Reading a designed binder on a tyrosyl-DNA phosphodiesterase 2-like protein, edit by edit

The surface covered here belongs to a tyrosyl-DNA phosphodiesterase 2-like protein from Arachnida. Much of it is the exposed backbone of two strands, one at the very start of the chain and one at its end, with greasy side chains around them and a few polar loops at the margin. The binder is a 73-residue miniprotein. Every structure and every binding verdict below is computed; none has been measured.

Target sequence: MFILTAHLESTAEFSDVRKEQLRKCFRNIAKIPQDVAVLFSGDLNLRDKELDEIGGIPGGIVDVWAEQGSRPEARYTWDMTRNDNLLWDSKFKPKCRFDRMYYRKSSSQDTQLRPTYFGLIGIERLLPHRCFPSDHWGLYAHFKLT
Starting binder sequence: SPTLRLFFFFRSSSASILMIRLRLERTSDDSLSVSASLEAFVGAADDDAVFEIDVDGRKRRVRVRPGGELSVS

Here is the predicted structure of the unmutated complex.
Amino acid sequence: MFILTAHLESTAEFSDVRKEQLRKCFRNIAKIPQDVAVLFSGDLNLRDKELDEIGGIPGGIVDVWAEQGSRPEARYTWDMTRNDNLLWDSKFKPKCRFDRMYYRKSSSQDTQLRPTYFGLIGIERLLPHRCFPSDHWGLYAHFKLT
Amino acid sequence: SPTLRLFFFFRSSSASILMIRLRLERTSDDSLSVSASLEAFVGAADDDAVFEIDVDGRKRRVRVRPGGELSVS
């Protein structure tokens, strides 16, 4: 299996750059032999509109969060209503699904990794300072080998 | 059947793309061996890329340093 991880450009101003970076990631996945499973996961800083503008998720790739039932408690990875690591001086507190996990299964019939769970991690405060590990939640997934 | 658990924390402030080949090989004793190699690196990283792999309670950590050194622990 291959693991691709990426940190894409972070602001609304750089939307065109981020979209081209994401296109490059999907092109790199397409070059990997179809009998090799691919997991693509990272802080993509991605908005659903930007994904639509590049033509959506390529065929044969799934969003693991969506495939595992689109659970609302695992949706937002950057959440100003729950994470106070950043000083946020506004009453409006945004929630964004910037961090994502995409999976292309192997075309091989002999061995399959099947997603069985998706969730968030790093949602507990660290001692002694009681801050979170990051201003983003981490991603967590289970796969079963069949 | 073995279960694979993956944990991702991203700590880089710079845009980067990493391609890591992960090999899972079943041994005769219901054990999985895990090996990893860095296949591609694009951009500049200012911190380590780390992900954790758990196969049937056997935890492995894959780390890629900013200079492209990969380790499994």

Two binder strands do most of the work. Strand 1 (around L4 to F8) pairs its backbone with the target's L139, A141 and F143. Strand 2 (around S16 to L22) pairs with the target's M1, I3, T5 and H7. The loop between them, with F9, F10 and A15, reaches towards the target's G42, D43, E9 and G122. Each step makes one edit to the baseline, which is the best design so far.

1. Problem: The first edit is I20V, in the middle of binder strand 2. I20 pairs its backbone with the backbone of the target's I3, and its side chain has no notable contact of its own. Is I20V expected to be affinity-enhancing or affinity-reducing?
Solution: Expected to be neither, so the baseline stays as it is. V20 keeps the backbone pairing with I3. Valine is only slightly smaller and just as nonpolar, which probably explains why so little changes.

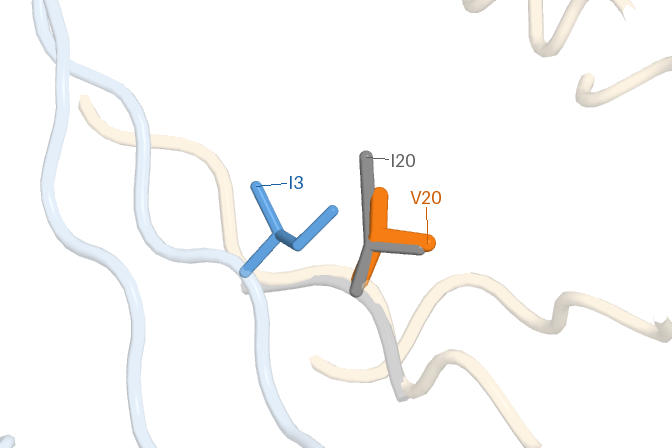
Close-up of I20V, with the old side chain in gray, the new one in orange and the target's I3 in blue. Here and below, any dashes link polar atoms that lie close in one sampled model; some don't hold up in repeat predictions, and the text doesn't count them.

2. Problem: F8L changes the end of binder strand 1. F8 lies against the target's I3, L39, S41 and M101, and its backbone pairs with L139. If we swap in the F8L variant, is the binder predicted to hold onto the target any differently?
Solution: Not really; the prediction is about the same, and F8 stays. L8 keeps the pairing with L139 but touches only T5 and S41 with its side chain. Nearby, binder F10 trades S41 and G42 for A6. Leucine is smaller but still nonpolar, which may be enough here.

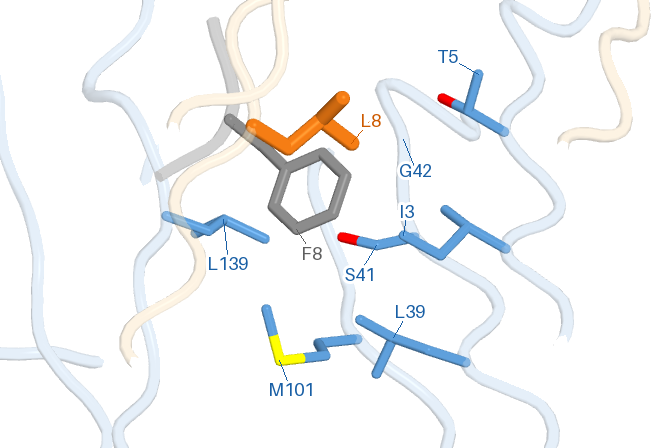
Close-up of F8L, with the target's I3, T5, L39, S41, G42, M101 and L139.

3. Problem: F7L is next door on strand 1, where F7 rests on the target's I121 and Y140. Answer with up, down or flat: how is F7L predicted to affect binding?
Solution: Flat, and F7 is retained. L7 meets the same two residues, I121 and Y140. A nonpolar side chain seems to serve here whether or not it is aromatic.

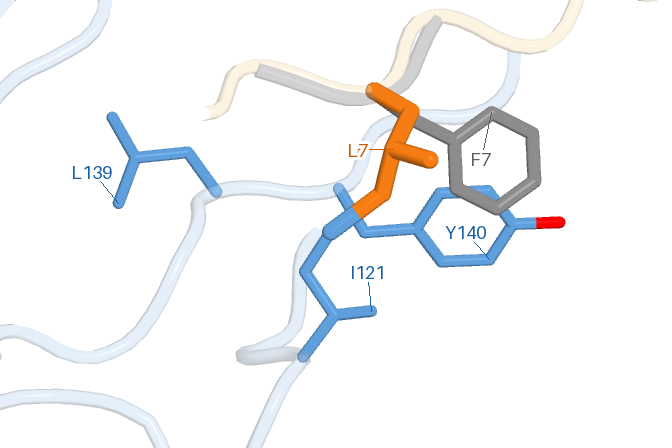
Close-up of F7L, with the target's I121, L139 and Y140.

4. Problem: M19I falls on binder strand 2. M19 reaches the target's F2, L4, N28 and I32. We would like to know whether M19I should be considered a predicted downgrade from the baseline.
Solution: No, a predicted upgrade, and M19I joins the baseline. I19 still covers F2, L4 and N28 but gives up I32. The contacts alone do not explain the gain; perhaps a more compact nonpolar side chain simply fits better beside F2 and L4.

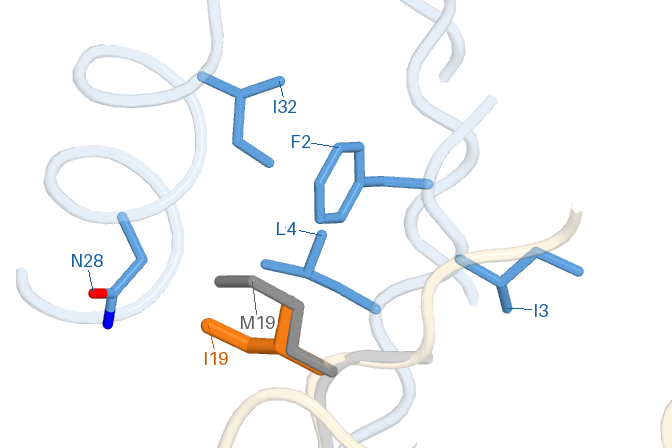
Close-up of M19I, with the target's F2, I3, L4, N28 and I32.

5. Problem: A15H alters the loop just before strand 2. A15 is small and only grazes the target's H7, L8, E9 and Q21. Is A15H expected to be affinity-enhancing or affinity-reducing?
Solution: Expected to be neither; A15 remains. H15 does make fuller contact with H7, L8 and E9, and forms a hydrogen bond with E9. Meanwhile binder F10 loses its contacts with G42 and D43, so gains at one end of the loop may be offset at the other.

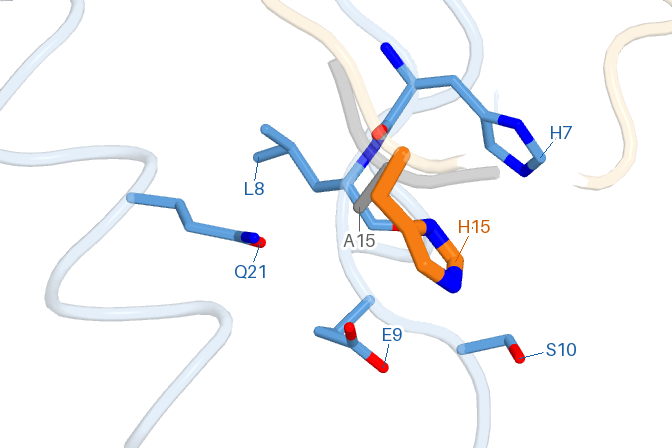
Close-up of A15H, with the target's H7, L8, E9, S10 and Q21.

6. Problem: I19V returns to position 19 on strand 2, where I19 now sits against the target's F2, L4 and N28. If we swap in the I19V variant, does the model expect a different hold on the target?
Solution: Not really; it comes out level, and I19 stays. V19 keeps F2 and L4 but no longer reaches N28. Valine is a little smaller and equally nonpolar, so the contact with N28 may matter less than the greasy ones.

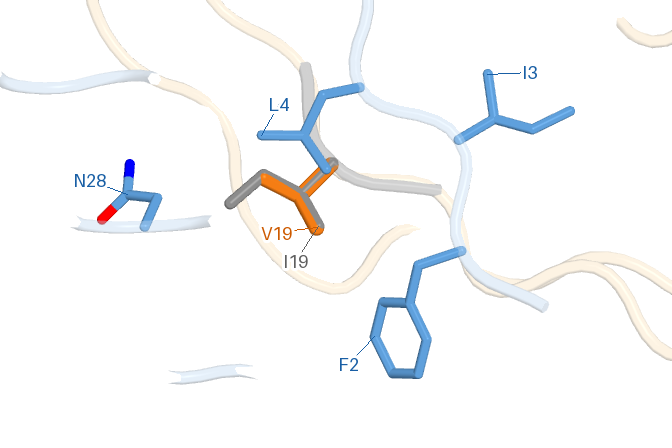
Close-up of I19V, with the target's F2, I3, L4 and N28.

7. Problem: F8W puts a larger aromatic ring at position 8 on strand 1. F8 touches the target's I3, L39, S41 and M101 and pairs with L139. Up, down or flat: what is the predicted effect of F8W on binding?
Solution: Flat, so F8 is kept. W8 holds the L139 pairing and meets I3, T5, S41, G42 and L139, while L39 and M101 drop away. Binder F10 also gives up G42 and D43. The extra bulk appears to rearrange contacts more than add to them.

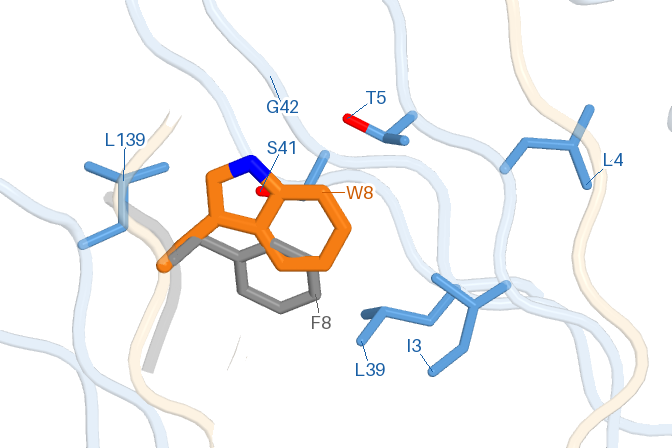
Close-up of F8W, with the target's I3, L4, T5, L39, S41, G42 and L139.

8. Problem: A15P goes back to the loop before strand 2, where A15 makes only slight contact with the target's H7, L8, E9 and Q21. Should A15P be considered a predicted downgrade from the baseline?
Solution: No, a large predicted upgrade, and A15P is carried forward. P15 rests on L8 and E9, and binder I17 now meets L4. On the other side of the ledger, F9 loses G122 and the backbone of S14 loses its hydrogen bond to H7. These contacts do not account for so large a gain. Proline is rigid, so it may help the loop hold its shape.

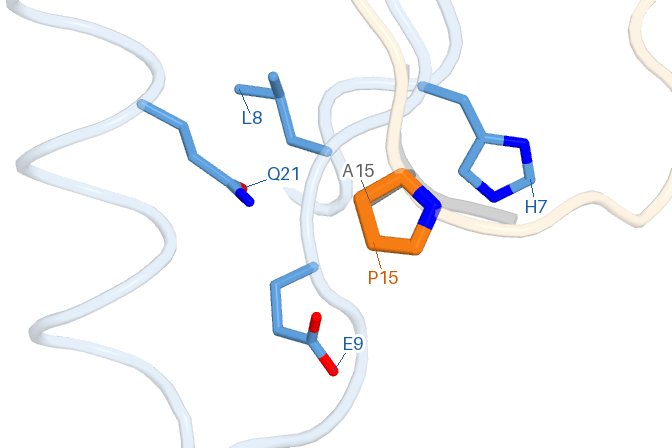
Close-up of A15P, with the target's H7, L8, E9 and Q21.

9. Problem: L6V trims a side chain in the middle of strand 1. L6 lies on the target's L39 and F143, and its backbone pairs with A141. Is L6V expected to be affinity-enhancing or affinity-reducing?
Solution: Expected to be enhancing, and L6V enters the baseline. V6 keeps the pairing and L39, and exchanges F143 for the side chain of A141. Binder L4 gains M1 and V42 gains K24, while I17 loses L4. A smaller nonpolar side chain may sit more closely against small A141.

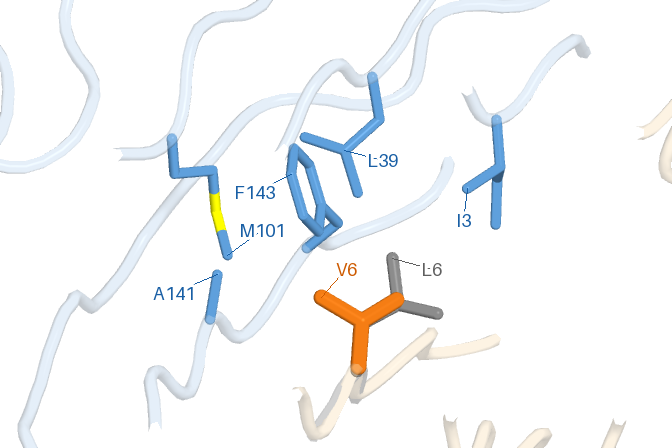
Close-up of L6V, with the target's I3, L39, M101, A141 and F143.

10. Problem: F10N replaces an aromatic residue in the loop. In the current baseline F10 covers the target's S41, G42, D43, D99 and L139, and its backbone hydrogen-bonds to S134. If we swap in the F10N variant, is the binder predicted to hold on any differently?
Solution: Yes, it is predicted to lose hold, and F10 stays. N10 has only faint contact with D43 and S134. Other contacts go too, including the hydrogen bond from the backbone of R11 to H7. Asparagine is smaller and polar, so it probably cannot replace the broad cover of phenylalanine.

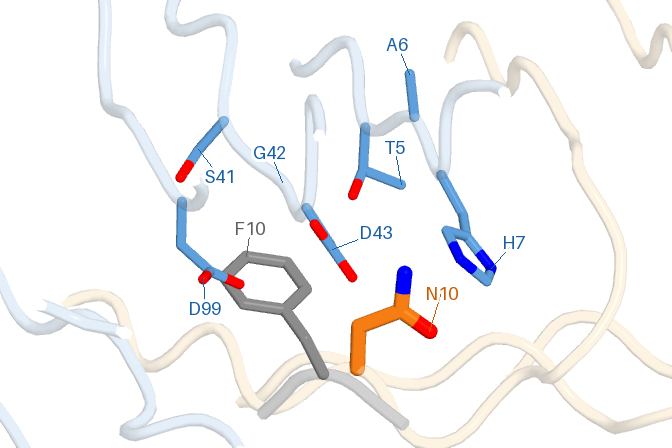
Close-up of F10N, with the target's T5, A6, H7, S41, G42, D43 and D99.

11. Problem: I20V is tried again, now beside I19, P15 and V6. As before, I20 offers strand 2's backbone pairing with the target's I3 and little else. Up, down or flat: how is I20V predicted to affect binding this time?
Solution: Flat again, and I20 remains. V20 keeps the pairing with I3. Small shifts occur elsewhere: binder F8 gains T5, while V6 loses A141 and P15 loses L8. The close match in size and polarity is again the likely reason.

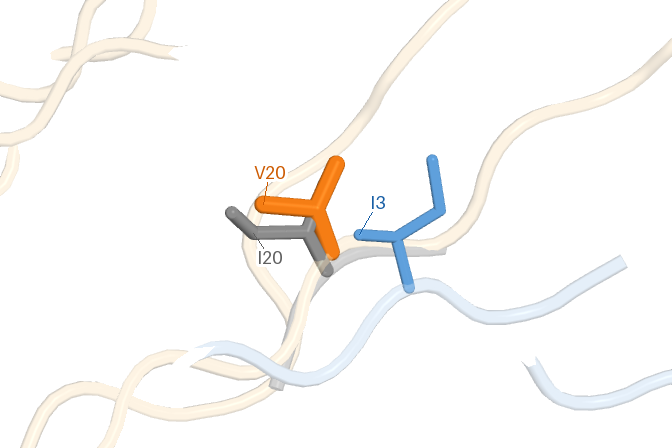
Close-up of I20V on the later baseline, with the target's I3.

12. Problem: R11K keeps a positive charge in the loop. R11 contributes a backbone hydrogen bond to the target's H7, with no notable side-chain contact. Should R11K be considered a predicted downgrade?
Solution: No, essentially a lateral move by prediction, and R11 is retained. K11 comes only lightly near H7 and S134, and the backbone hydrogen bond is gone. Its loss seems to cost little here, perhaps because the side chain was doing little to begin with.

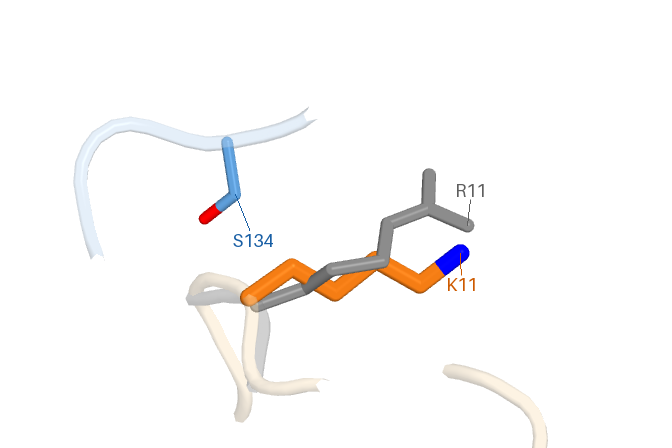
Close-up of R11K, with the target's S134.

13. Problem: F10L tests another nonpolar side chain at loop position 10. F10 covers the target's S41, G42, D43, D99 and L139, with a backbone hydrogen bond to S134. Is F10L expected to be affinity-enhancing or affinity-reducing?
Solution: Expected to be reducing, so F10 is kept. L10 only brushes T5 and A6. Binder F9 picks up P133, S134 and G138, yet this does not make up the difference. Leucine is greasy but smaller and not aromatic, so being nonpolar is apparently not enough at this position.

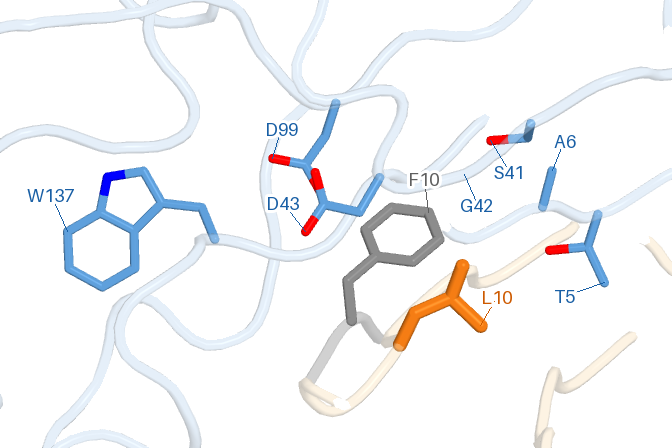
Close-up of F10L, with the target's T5, A6, S41, G42, D43, D99 and W137.

14. Problem: F8M puts a flexible, nonpolar side chain at position 8 on strand 1. F8 meets the target's I3, L39, S41 and M101 and pairs with L139. With F8M swapped in, does the predicted hold change?
Solution: Not really; it is about the same, and F8 stays. M8 keeps the L139 pairing, but its side chain retains only S41. Binder I17 gains L4, while V6 loses A141 and V42 loses K24. Staying nonpolar may be what keeps this edit level.

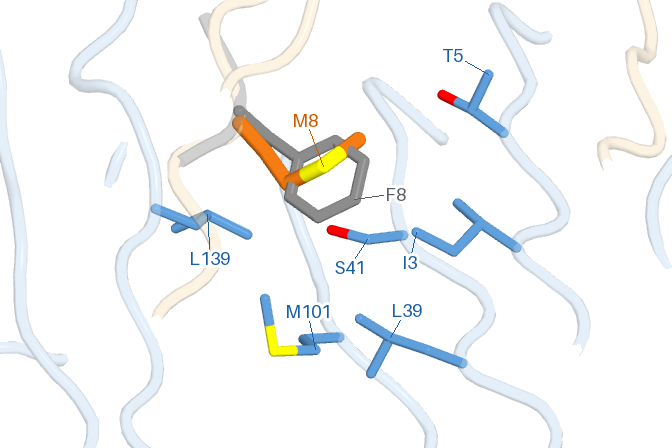
Close-up of F8M, with the target's I3, T5, L39, S41, M101 and L139.

15. Problem: R11T removes the positive charge from loop position 11, where the backbone of R11 hydrogen-bonds to the target's H7. Up, down or flat: what is the predicted effect of R11T?
Solution: Flat, and R11 remains. T11 keeps the backbone hydrogen bond to H7. The charge itself does not appear to matter much here, in line with the absence of any notable side-chain contact.

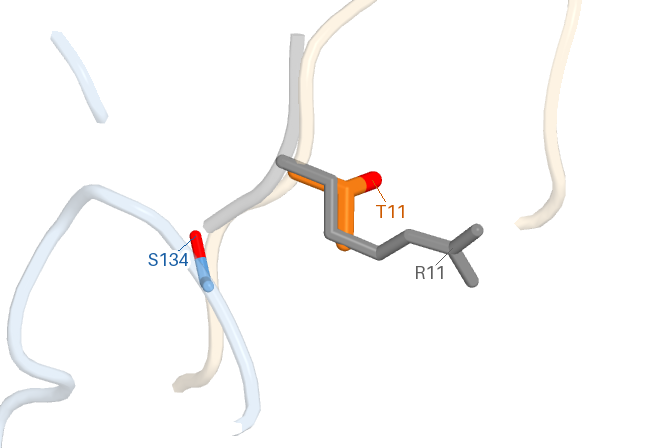
Close-up of R11T, with the target's S134.

16. Problem: S16H lies at the start of strand 2, where the backbone of S16 pairs with that of the target's H7. Should S16H be considered a predicted downgrade from the baseline?
Solution: No, a predicted upgrade, and S16H is adopted. H16 keeps the pairing with H7 and shows no new side-chain contact. Elsewhere, binder V6 gains M101 and V42 loses K24. The contacts do not explain the improvement.

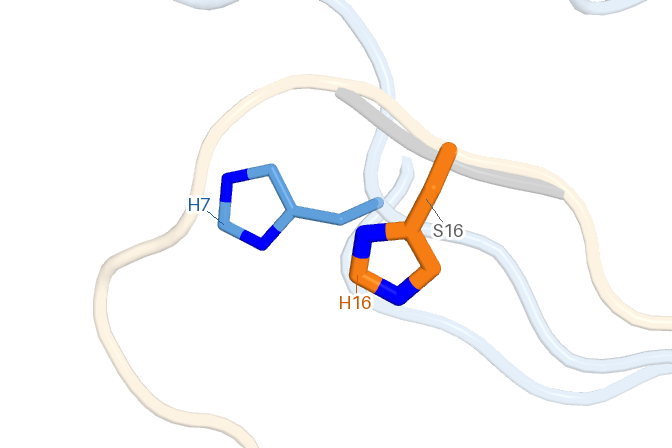
Close-up of S16H, with the target's H7.

17. Problem: R21G strips a side chain from strand 2, where R21 lies over the target's F2. Is R21G expected to be affinity-enhancing or affinity-reducing?
Solution: Expected to be reducing, and R21 stays. G21 has only slight contact with M1 and F2. Glycine has no side chain to cover F2, which is the likely reason.

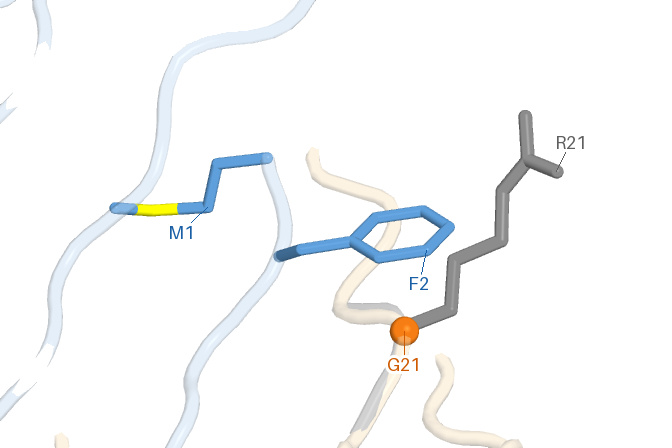
Close-up of R21G, with the target's M1 and F2.

The best design overall is therefore the starting binder with M19I + A15P + L6V + S16H. It is predicted to bind far better than the start, with a confidently modelled interface.

Final binder sequence: SPTLRVFFFFRSSSPHILIIRLRLERTSDDSLSVSASLEAFVGAADDDAVFEIDVDGRKRRVRVRPGGELSVS

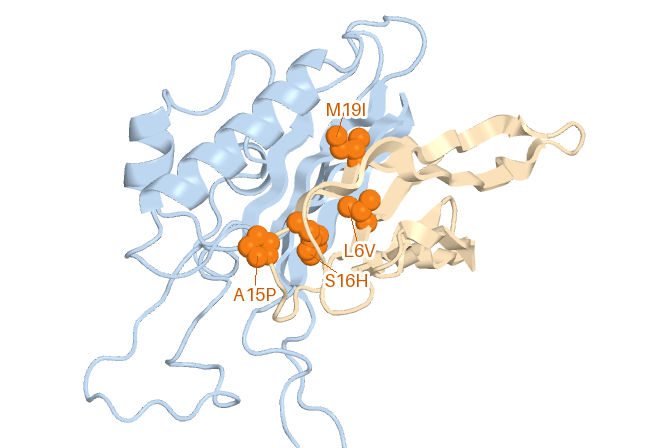
The whole final complex, with the target in pale blue, the binder in pale orange and the side chains that differ from the start as orange spheres.

What does this target want from a binder? The predictions favor two strands that pair with its exposed backbone, one along M1 to H7 and one along L139 to F143. Along the first, binder position 19 does well with a compact nonpolar side chain: isoleucine is favored over methionine, and valine is about equal to isoleucine. Position 20 accepts isoleucine or valine. Position 21 should keep a side chain over F2, though glycine is the only replacement tried. Histidine is favored over serine at position 16, for reasons the contacts leave open.

Along the second strand, valine is favored over leucine at position 6, beside A141. Position 7 takes phenylalanine or leucine, and position 8 tolerates phenylalanine, leucine, methionine or tryptophan, so extra bulk there earns nothing.

In the loop, position 10 is the most demanding: phenylalanine covers S41, G42, D43 and D99, and both asparagine and leucine are predicted to weaken binding. Position 15 strongly favors proline over alanine, whereas histidine gains nothing despite its added contacts. Position 11 is forgiving. The things to avoid are a smaller side chain at position 10, a bare backbone at position 21, and the assumption that more contacts always mean a better predicted binder.